Side-chain substitutions in a nanobody against an SRPBCC family protein

The target was an SRPBCC family protein from Bacteroidota, or possibly one domain of it.

Target sequence: MTEFISERVEVTAPRSDVYNFLSDFTNFEHLMPEQIKNWKADEESCSFRIEGMADLSMRIASKSQDKNIHIVADGKNPIDYTLDCYLFEKSEDSCKVEIAFQADLNPFIKAMAARPLQNFVDMLAERLQKHFA

The site was largely hydrophobic. Its helical part included Phe108, Ile109, Met112, Ala113, Pro116, Asn119, Phe120 and Met123, while loops supplied Pro33, Gln35, Ile36, Ile50 to Met53, and Asn106.

Starting nanobody: EVQLQASGGGFVQPGGSLRLSCAASGSISSINAVGWFRQAPGKEREFVSAISTDGSGLSYYADSVKGRFTISRDNSKNTVYLQMNSLRAEDTATYYCAPFYITKYFLSIGYWGQGTQVTVSS

Co-folded model of the target and the binder:
């Protein structure tokens, strides 16, 4: 089991606002890099294509109000993975957020994908921070 | 845009051997690795083996083929080989090779090219 965790970023918005934003995959599109194509989403599920890969889909599997959104691979995907958004209170008008990606990667894929996956979770956290800035 | 072409398939009895070739249309230094995949009729495509195309020579095998298959490369010929020994009926499939690319946020797999049929039967 391999895990990639973003830096814990400060987001200048109430924790509940950030939670509500992240609980809706139609909002997630705003965080995605340009290599993500054909984004289709409702509140709890999405599908998309990464250029050069098969179609991917994921869904919200569980939520802890104002604390965590737990996302899992849904249907056919190249690998099983999870994506977690963790929220931590800082003040009434700010919170901290941490994005974690977890998958069971074979050693070859892990060696080749480690830097891209770390860059990805860091980018998501950074874009979330900038979205509310 | 490297195109990869798989070849070398055929009919073989259980316990036999075949060597597959994956020939590139250009320099394999423009990609990060070459991977072999296979797909039997009515089944999903599965990973078989991969080899890095840099100087490291890193290679990997799916558990189902470890000890029986060997992946190698000849950079002078822009070709990757899959030596398949001790073949079994369950190895019957169309075999594809594909390029791997490392981008800023993703590990991407390029175009598969045409496959080559391997049939293992008595």
């Amino acid at each position: 089991m391999t895990e990639f965790i973003s830096e814990r970023v400060e987001v200048t918005a109430p924790r509940s606002d950030v939670y509500n934003f992240l609980s809706d995959f139609t909002n997630f599109e705003h965080l995605m890099p340009e290599q993500i194509k054909n984004w289709k989403a409702d509140e709890e599920s999405c599908s998309f294509r990464i250029e050069g890969m098969a179609d991917l889909s994921m869904r919200i599997a569980s939520k802890s109000q104002d604390k965590n959104i737990h996302i899992v691979a849904d249907g056919k995907n190249p690998i099983d993975y999870t994506l977690d958004c963790y929220l931590f209170e800082k003040s009434e008008d700010s919170c901290k957020v941490e994005i974690a990606f977890q998958a069971d990667l074979n050693p070859f894929i892990k060696a080749m994908a480690a830097r891209p996956l770390q860059n990805f979770v860091d980018m998501l956290a950074e874009r979330l921070q900038k979205h509310f800035a | 845009e490297v195109q990869l072409q798989a070849s070398g398939g055929g009919f073989v009895q259980p316990g036999g051997s075949l060597r597959l070739s994956c020939a590139a249309s250009g320099s394999i230094s423009s990609i990060n690795a070459v991977g072999w995949f296979r797909q039997a009729p009515g089944k999903e495509r599965e990973f078989v083996s991969a080899i890095s195309t840099d100087g490291s020579g890193l290679s990997y095998y799916a558990d189902s083929v470890k000890g029986r298959f060997t992946i190698s490369r000849d950079n002078s010929k822009n070709t990757v080989y899959l030596q398949m020994n001790s073949l079994r009926a369950e190895d019957t499939a169309t075999y594809y090779c594909a390029p791997f690319y490392i981008t800023k946020y993703f590990l991407s797999i390029g175009y598969w090219g045409q496959g080559t049929q391997v049939t293992v039967s008595s």

Residues are numbered sequentially along each chain, without an antibody numbering scheme. The nanobody engaged the site mostly through CDR3, with additional contacts from CDR1, CDR2 and the framework. All structures and binding effects described here were computed, and none was measured. Each design was made from, and compared with, the working design, meaning the best so far. Substitutions always refer to the binder.

The first design combined I102V/F106W in CDR3. Ile102 lay against the target's Met112 and Pro116, and Phe106 sat among its Pro33, Gln35, Ile36, Ile50 and Phe120. The pair was predicted to be neutral and was not kept. Valine retained both contacts, and tryptophan all but Phe120, suggesting room for a larger aromatic ring but no evident reward.

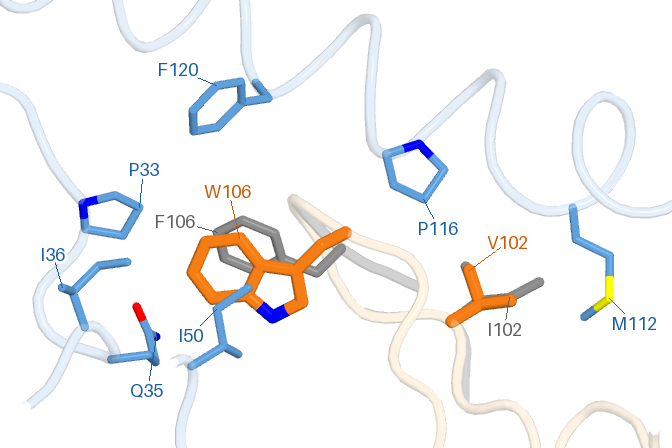
I102V/F106W, with old side chains in gray, new ones in orange, and target residues including Pro33, Ile50, Met112 and Phe120 in blue. Throughout, dashed lines are the polar contacts of just the one model drawn; some don't hold up in repeat predictions, and the text doesn't count them.

F106L placed an aliphatic side chain in that same pocket, where the ring had reached from target Pro33 to Phe120. It was predicted to impair binding. Leucine touched only Gln35 and Ile50, although binder Phe100 gained a contact with target Phe108. Hydrophobicity alone was apparently insufficient to replace the broad surface of a ring.

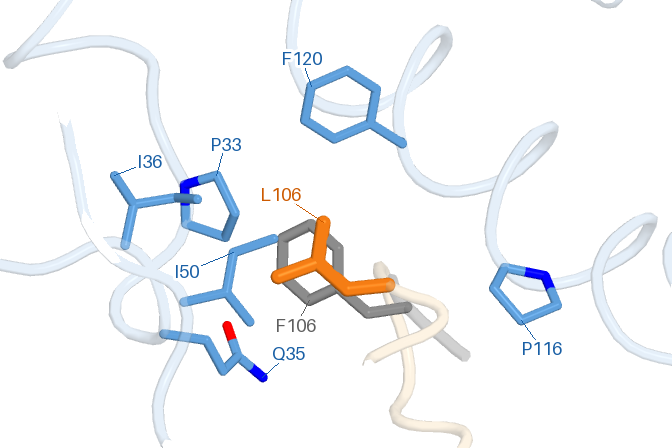
F106L among target Pro33, Gln35, Ile36, Ile50 and Phe120.

I109Y changed a CDR3 residue whose backbone was hydrogen bonded to that of target Gly52. Binding was predicted to stay about the same. Tyrosine met target Met53, but the hydrogen bond disappeared. Elsewhere, binder Tyr60 traded target Asn106 for Ala111, and binder Phe100 reached target Phe108. Gains and losses may have cancelled, and isoleucine stayed.

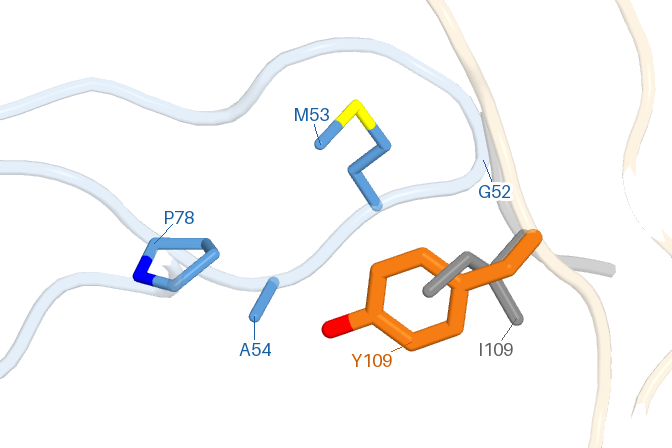
I109Y beside target Gly52, Met53, Ala54 and Pro78.

I102V on its own shortened the side chain resting on target Met112 and Pro116. The predicted effect was neutral. Valine held both partners, and binder Phe100 also touched Met112, so isoleucine's extra carbon seemed dispensable.

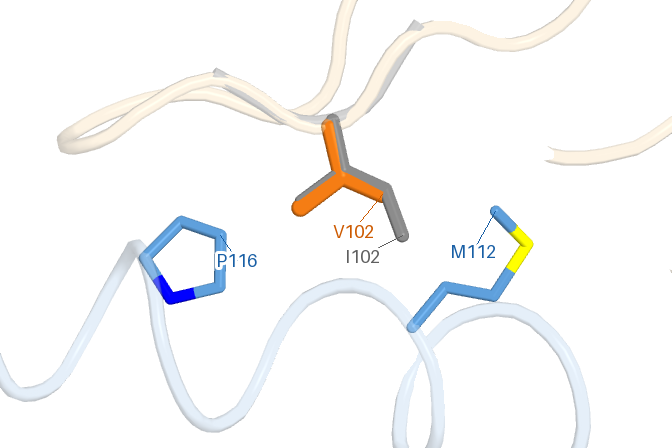
I102V against target Met112 and Pro116.

A33M/I51W enlarged two residues: Ala33 in CDR1, which contacted target Phe108 and Met112, and Ile51 in CDR2, which only grazed that phenylalanine. This design was expected to be a weaker binder. Methionine kept Met112 but lost Phe108, and tryptophan found no stable partner on the target. The added bulk may have disturbed the fit around Phe108, though neither substitution could be blamed individually.

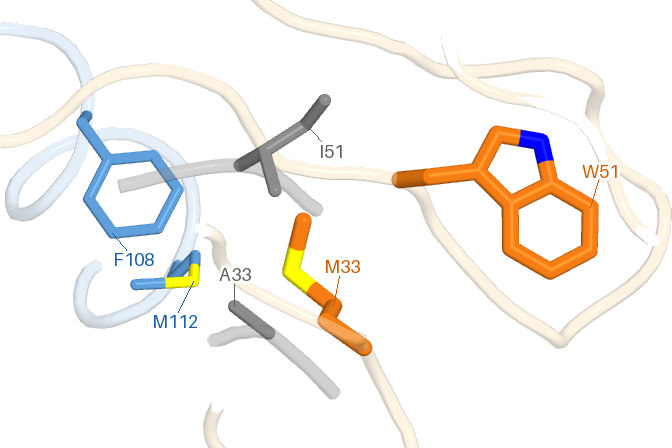
A33M/I51W near target Phe108 and Met112.

Y105H altered the CDR3 tyrosine spanning target Pro33, Asn119, Phe120 and Met123. It was predicted to be deleterious. Histidine preserved the three helical contacts but missed Pro33. Its smaller, more polar ring was probably less able to bridge helix and loop.

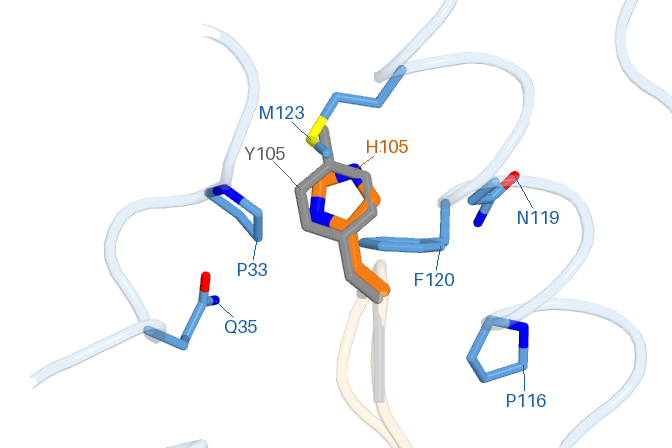
Y105H between target Pro33 and Asn119, Phe120 and Met123.

S108R replaced a CDR3 serine that hydrogen bonded to the backbone of target Glu51. The result was predicted to bind more tightly and became the working design. Arginine gave up that bond and lay against target Met53. The hydrocarbon portion of its long side chain plausibly covered nonpolar surface that serine could not. No salt bridge with Glu51 was seen.

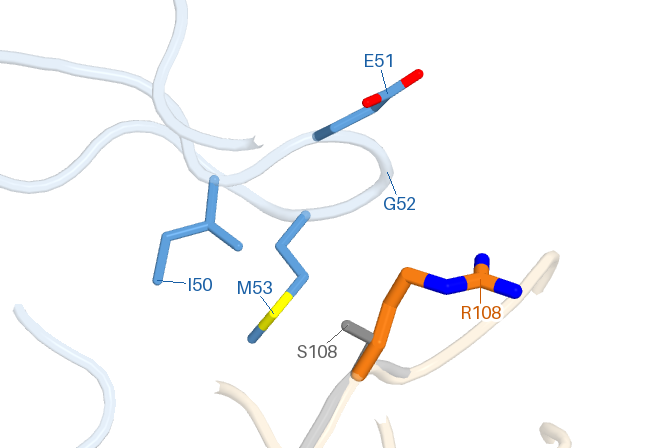
S108R beside the target loop from Ile50 to Met53.

F100Y added a hydroxyl to a CDR3 residue in marginal contact with target Ile109. It was predicted to be neutral. Tyrosine leaned on target Phe108, but this apparently peripheral contact brought no advantage, and phenylalanine was retained.

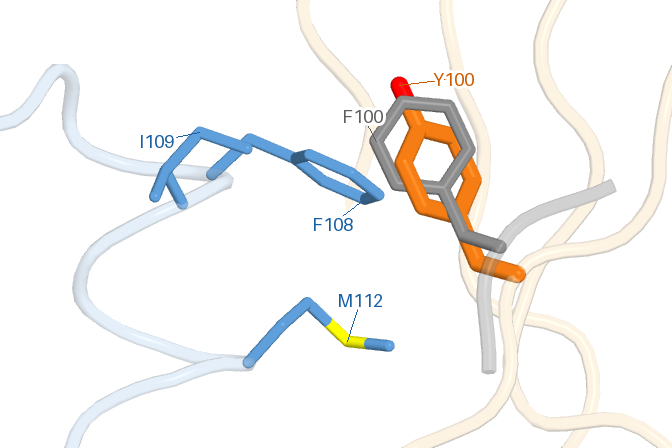
F100Y near target Phe108, Ile109 and Met112.

R108N exchanged the arginine lying on target Met53 for a shorter, uncharged amide. Little change in binding was predicted, so arginine remained. Asparagine both touched Met53 and hydrogen bonded to the Glu51 backbone, while binder Phe100 settled against target Ile109. Positive charge therefore seemed unnecessary here. What arginine and asparagine shared, and serine lacked, was the Met53 contact.

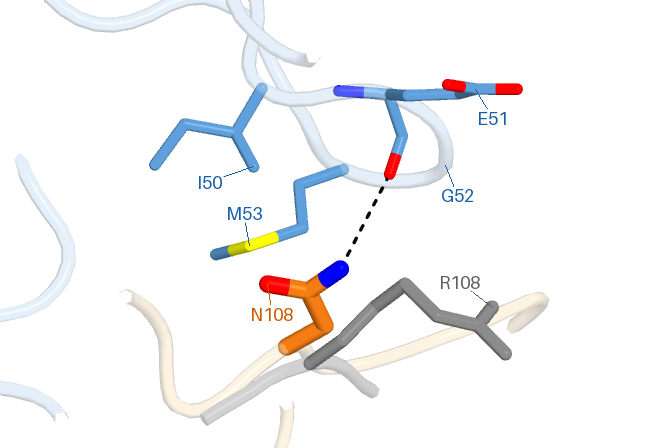
R108N alongside target Ile50, Glu51, Gly52 and Met53.

L107P/R108Y changed adjacent CDR3 residues. Leu107 nestled against target Ile109, Met112 and Ala113, and Arg108 against Met53. The predicted effect was strongly negative. Proline lost all three helical partners and touched Met53 instead, while tyrosine moved onto Gly52. Proline restricts the backbone and may have reshaped the loop, but its effect was not separated from that of tyrosine.

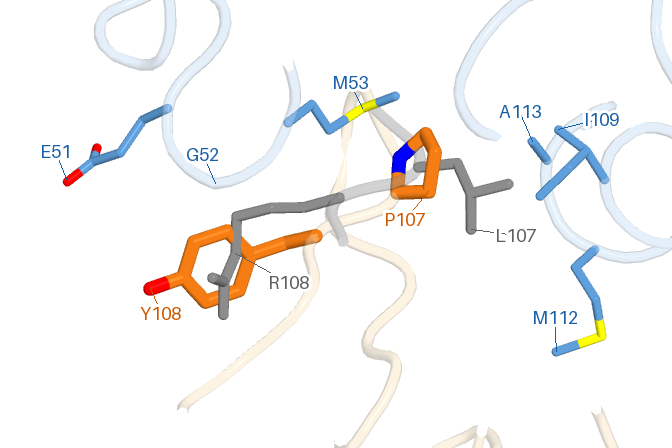
L107P/R108Y with target Gly52, Met53, Ile109, Met112 and Ala113.

K104N/Y105F involved Lys104, whose backbone hydrogen bonded to target Asn119, and Tyr105, which stretched from target Pro33 to Met123. The design was predicted to bind more weakly. Yet asparagine kept the backbone bond and added another hydrogen bond to Asn119, and phenylalanine retained every partner of tyrosine. The contacts did not explain the loss. The missing hydroxyl may have mattered, but neither change was tried alone.

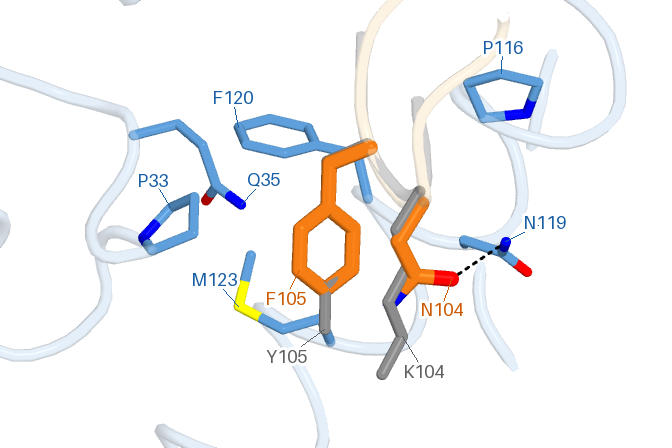
K104N/Y105F near target Pro33, Asn119, Phe120 and Met123.

F106V/L107I introduced beta-branched residues in place of the ring in the target's Pro33 and Phe120 pocket and the leucine on its Ile109, Met112 and Ala113. The pair was predicted to impair binding. Valine reached only Gln35 and Ile50, and isoleucine lost Ile109. Binder Arg108 gained target Glu51, while binder Leu58 left target Phe108. An underfilled pocket, as with F106L, was a likely contributor, although isoleucine may have shared the cost.

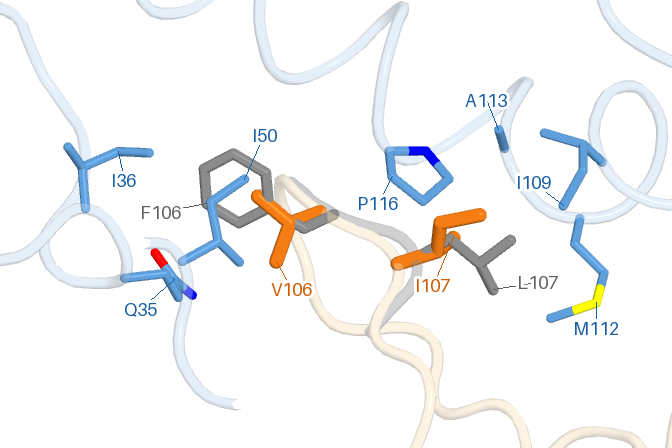
F106V/L107I with target Gln35, Ile36, Ile50, Ile109, Met112 and Ala113.

L58M changed a CDR2 residue bordering target Phe108. The predicted effect was neutral, and leucine stayed. Methionine maintained the contact, and binder Phe100 picked up target Met112. Either flexible hydrophobic side chain appeared adequate here.

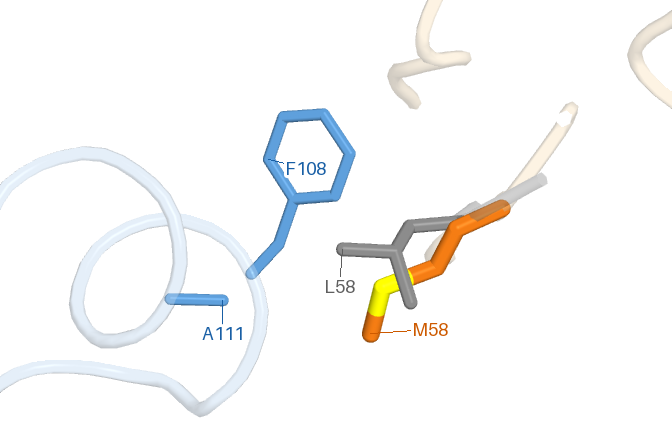
L58M next to target Phe108 and Ala111.

I102V was then made in the working design carrying Arg108, again trimming the residue on target Met112 and Pro116. It was predicted to be neutral and was not adopted. Both contacts survived, consistent with a patch that either side chain could cover.

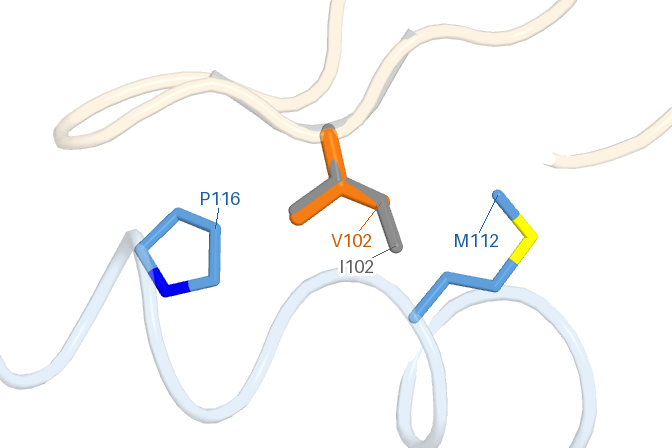
I102V with target Met112 and Pro116.

Y105H was also revisited in this background, where tyrosine still linked target Pro33 with Asn119, Phe120 and Met123. The design was expected to be a weaker binder. Histidine again failed to reach Pro33, supporting the inference that this position needed a larger ring.

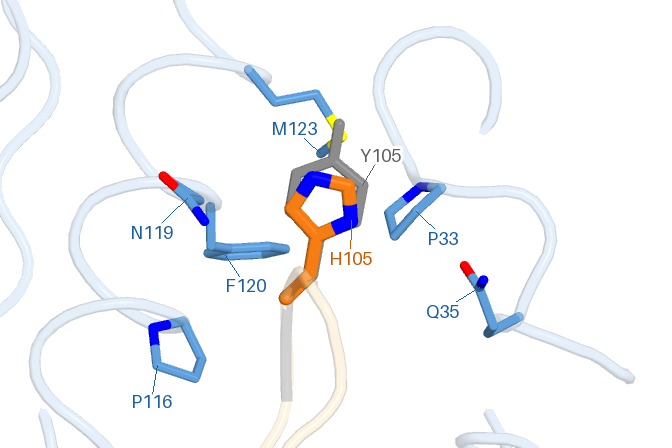
Y105H among target Pro33, Asn119, Phe120 and Met123.

N32D/K104D introduced two acidic residues. Asn32 in CDR1 only brushed target Met112, and Lys104 bonded to target Asn119 through its backbone. The pair was predicted to be beneficial and became the working design. Both aspartates kept the contacts of their predecessors, and binder Tyr60 lost target Pro107, so the contacts offered no explanation. The more negative charge might have altered longer-range electrostatics or loop conformation, but the credit could not be assigned to either substitution.

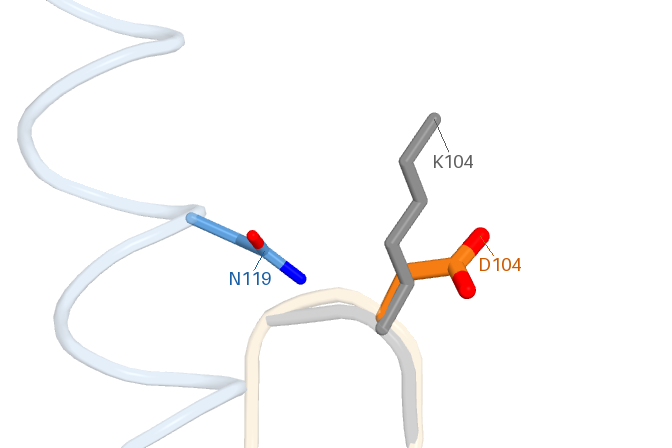
The K104D substitution of N32D/K104D, beside target Asn119.

The best design overall thus carried N32D/K104D/S108R. It was predicted to bind far more tightly than the starting nanobody, and its interface was modelled with confidence.

Final nanobody: EVQLQASGGGFVQPGGSLRLSCAASGSISSIDAVGWFRQAPGKEREFVSAISTDGSGLSYYADSVKGRFTISRDNSKNTVYLQMNSLRAEDTATYYCAPFYITDYFLRIGYWGQGTQVTVSS

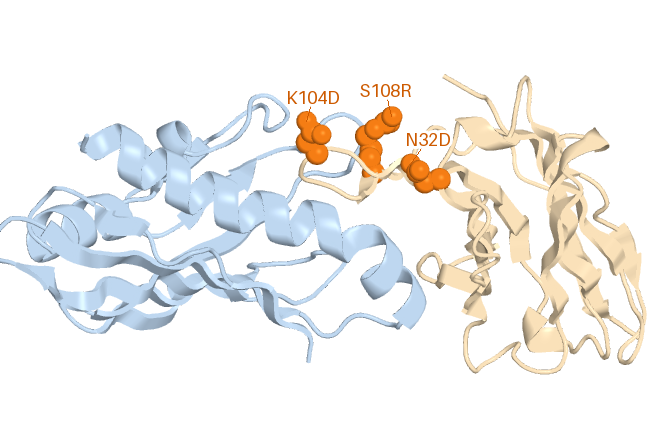
The final complex, with the target in pale blue, the binder in pale orange, and side chains that differ from the start as orange spheres.

The predictions favored a binder that presented a hydrophobic CDR3 core to this target. Tyrosine at binder position 105 bridged target Pro33 and the helix at Asn119, Phe120 and Met123. A large aromatic residue at 106 filled the pocket of Pro33, Gln35, Ile36, Ile50 and Phe120, and leucine at 107 covered target Ile109, Met112 and Ala113. Binder position 108 did best with arginine or asparagine reaching target Met53, and 102 accepted isoleucine or valine. Position 104 bonded to target Asn119 through its backbone, with aspartate favored there in combination with Asp32. Binder Ala33, Ala50, Leu58 and Tyr60 surrounded target Phe108, and binder Phe47 met target Ile109.

The predictions argued against histidine at binder position 105 and smaller aliphatic residues at 106. They also disfavored, as pairs, added bulk at 33 and 51, asparagine and phenylalanine at 104 and 105, and especially proline and tyrosine at 107 and 108. Overall, they favored preserving the core contacts and varying the polar residues around them.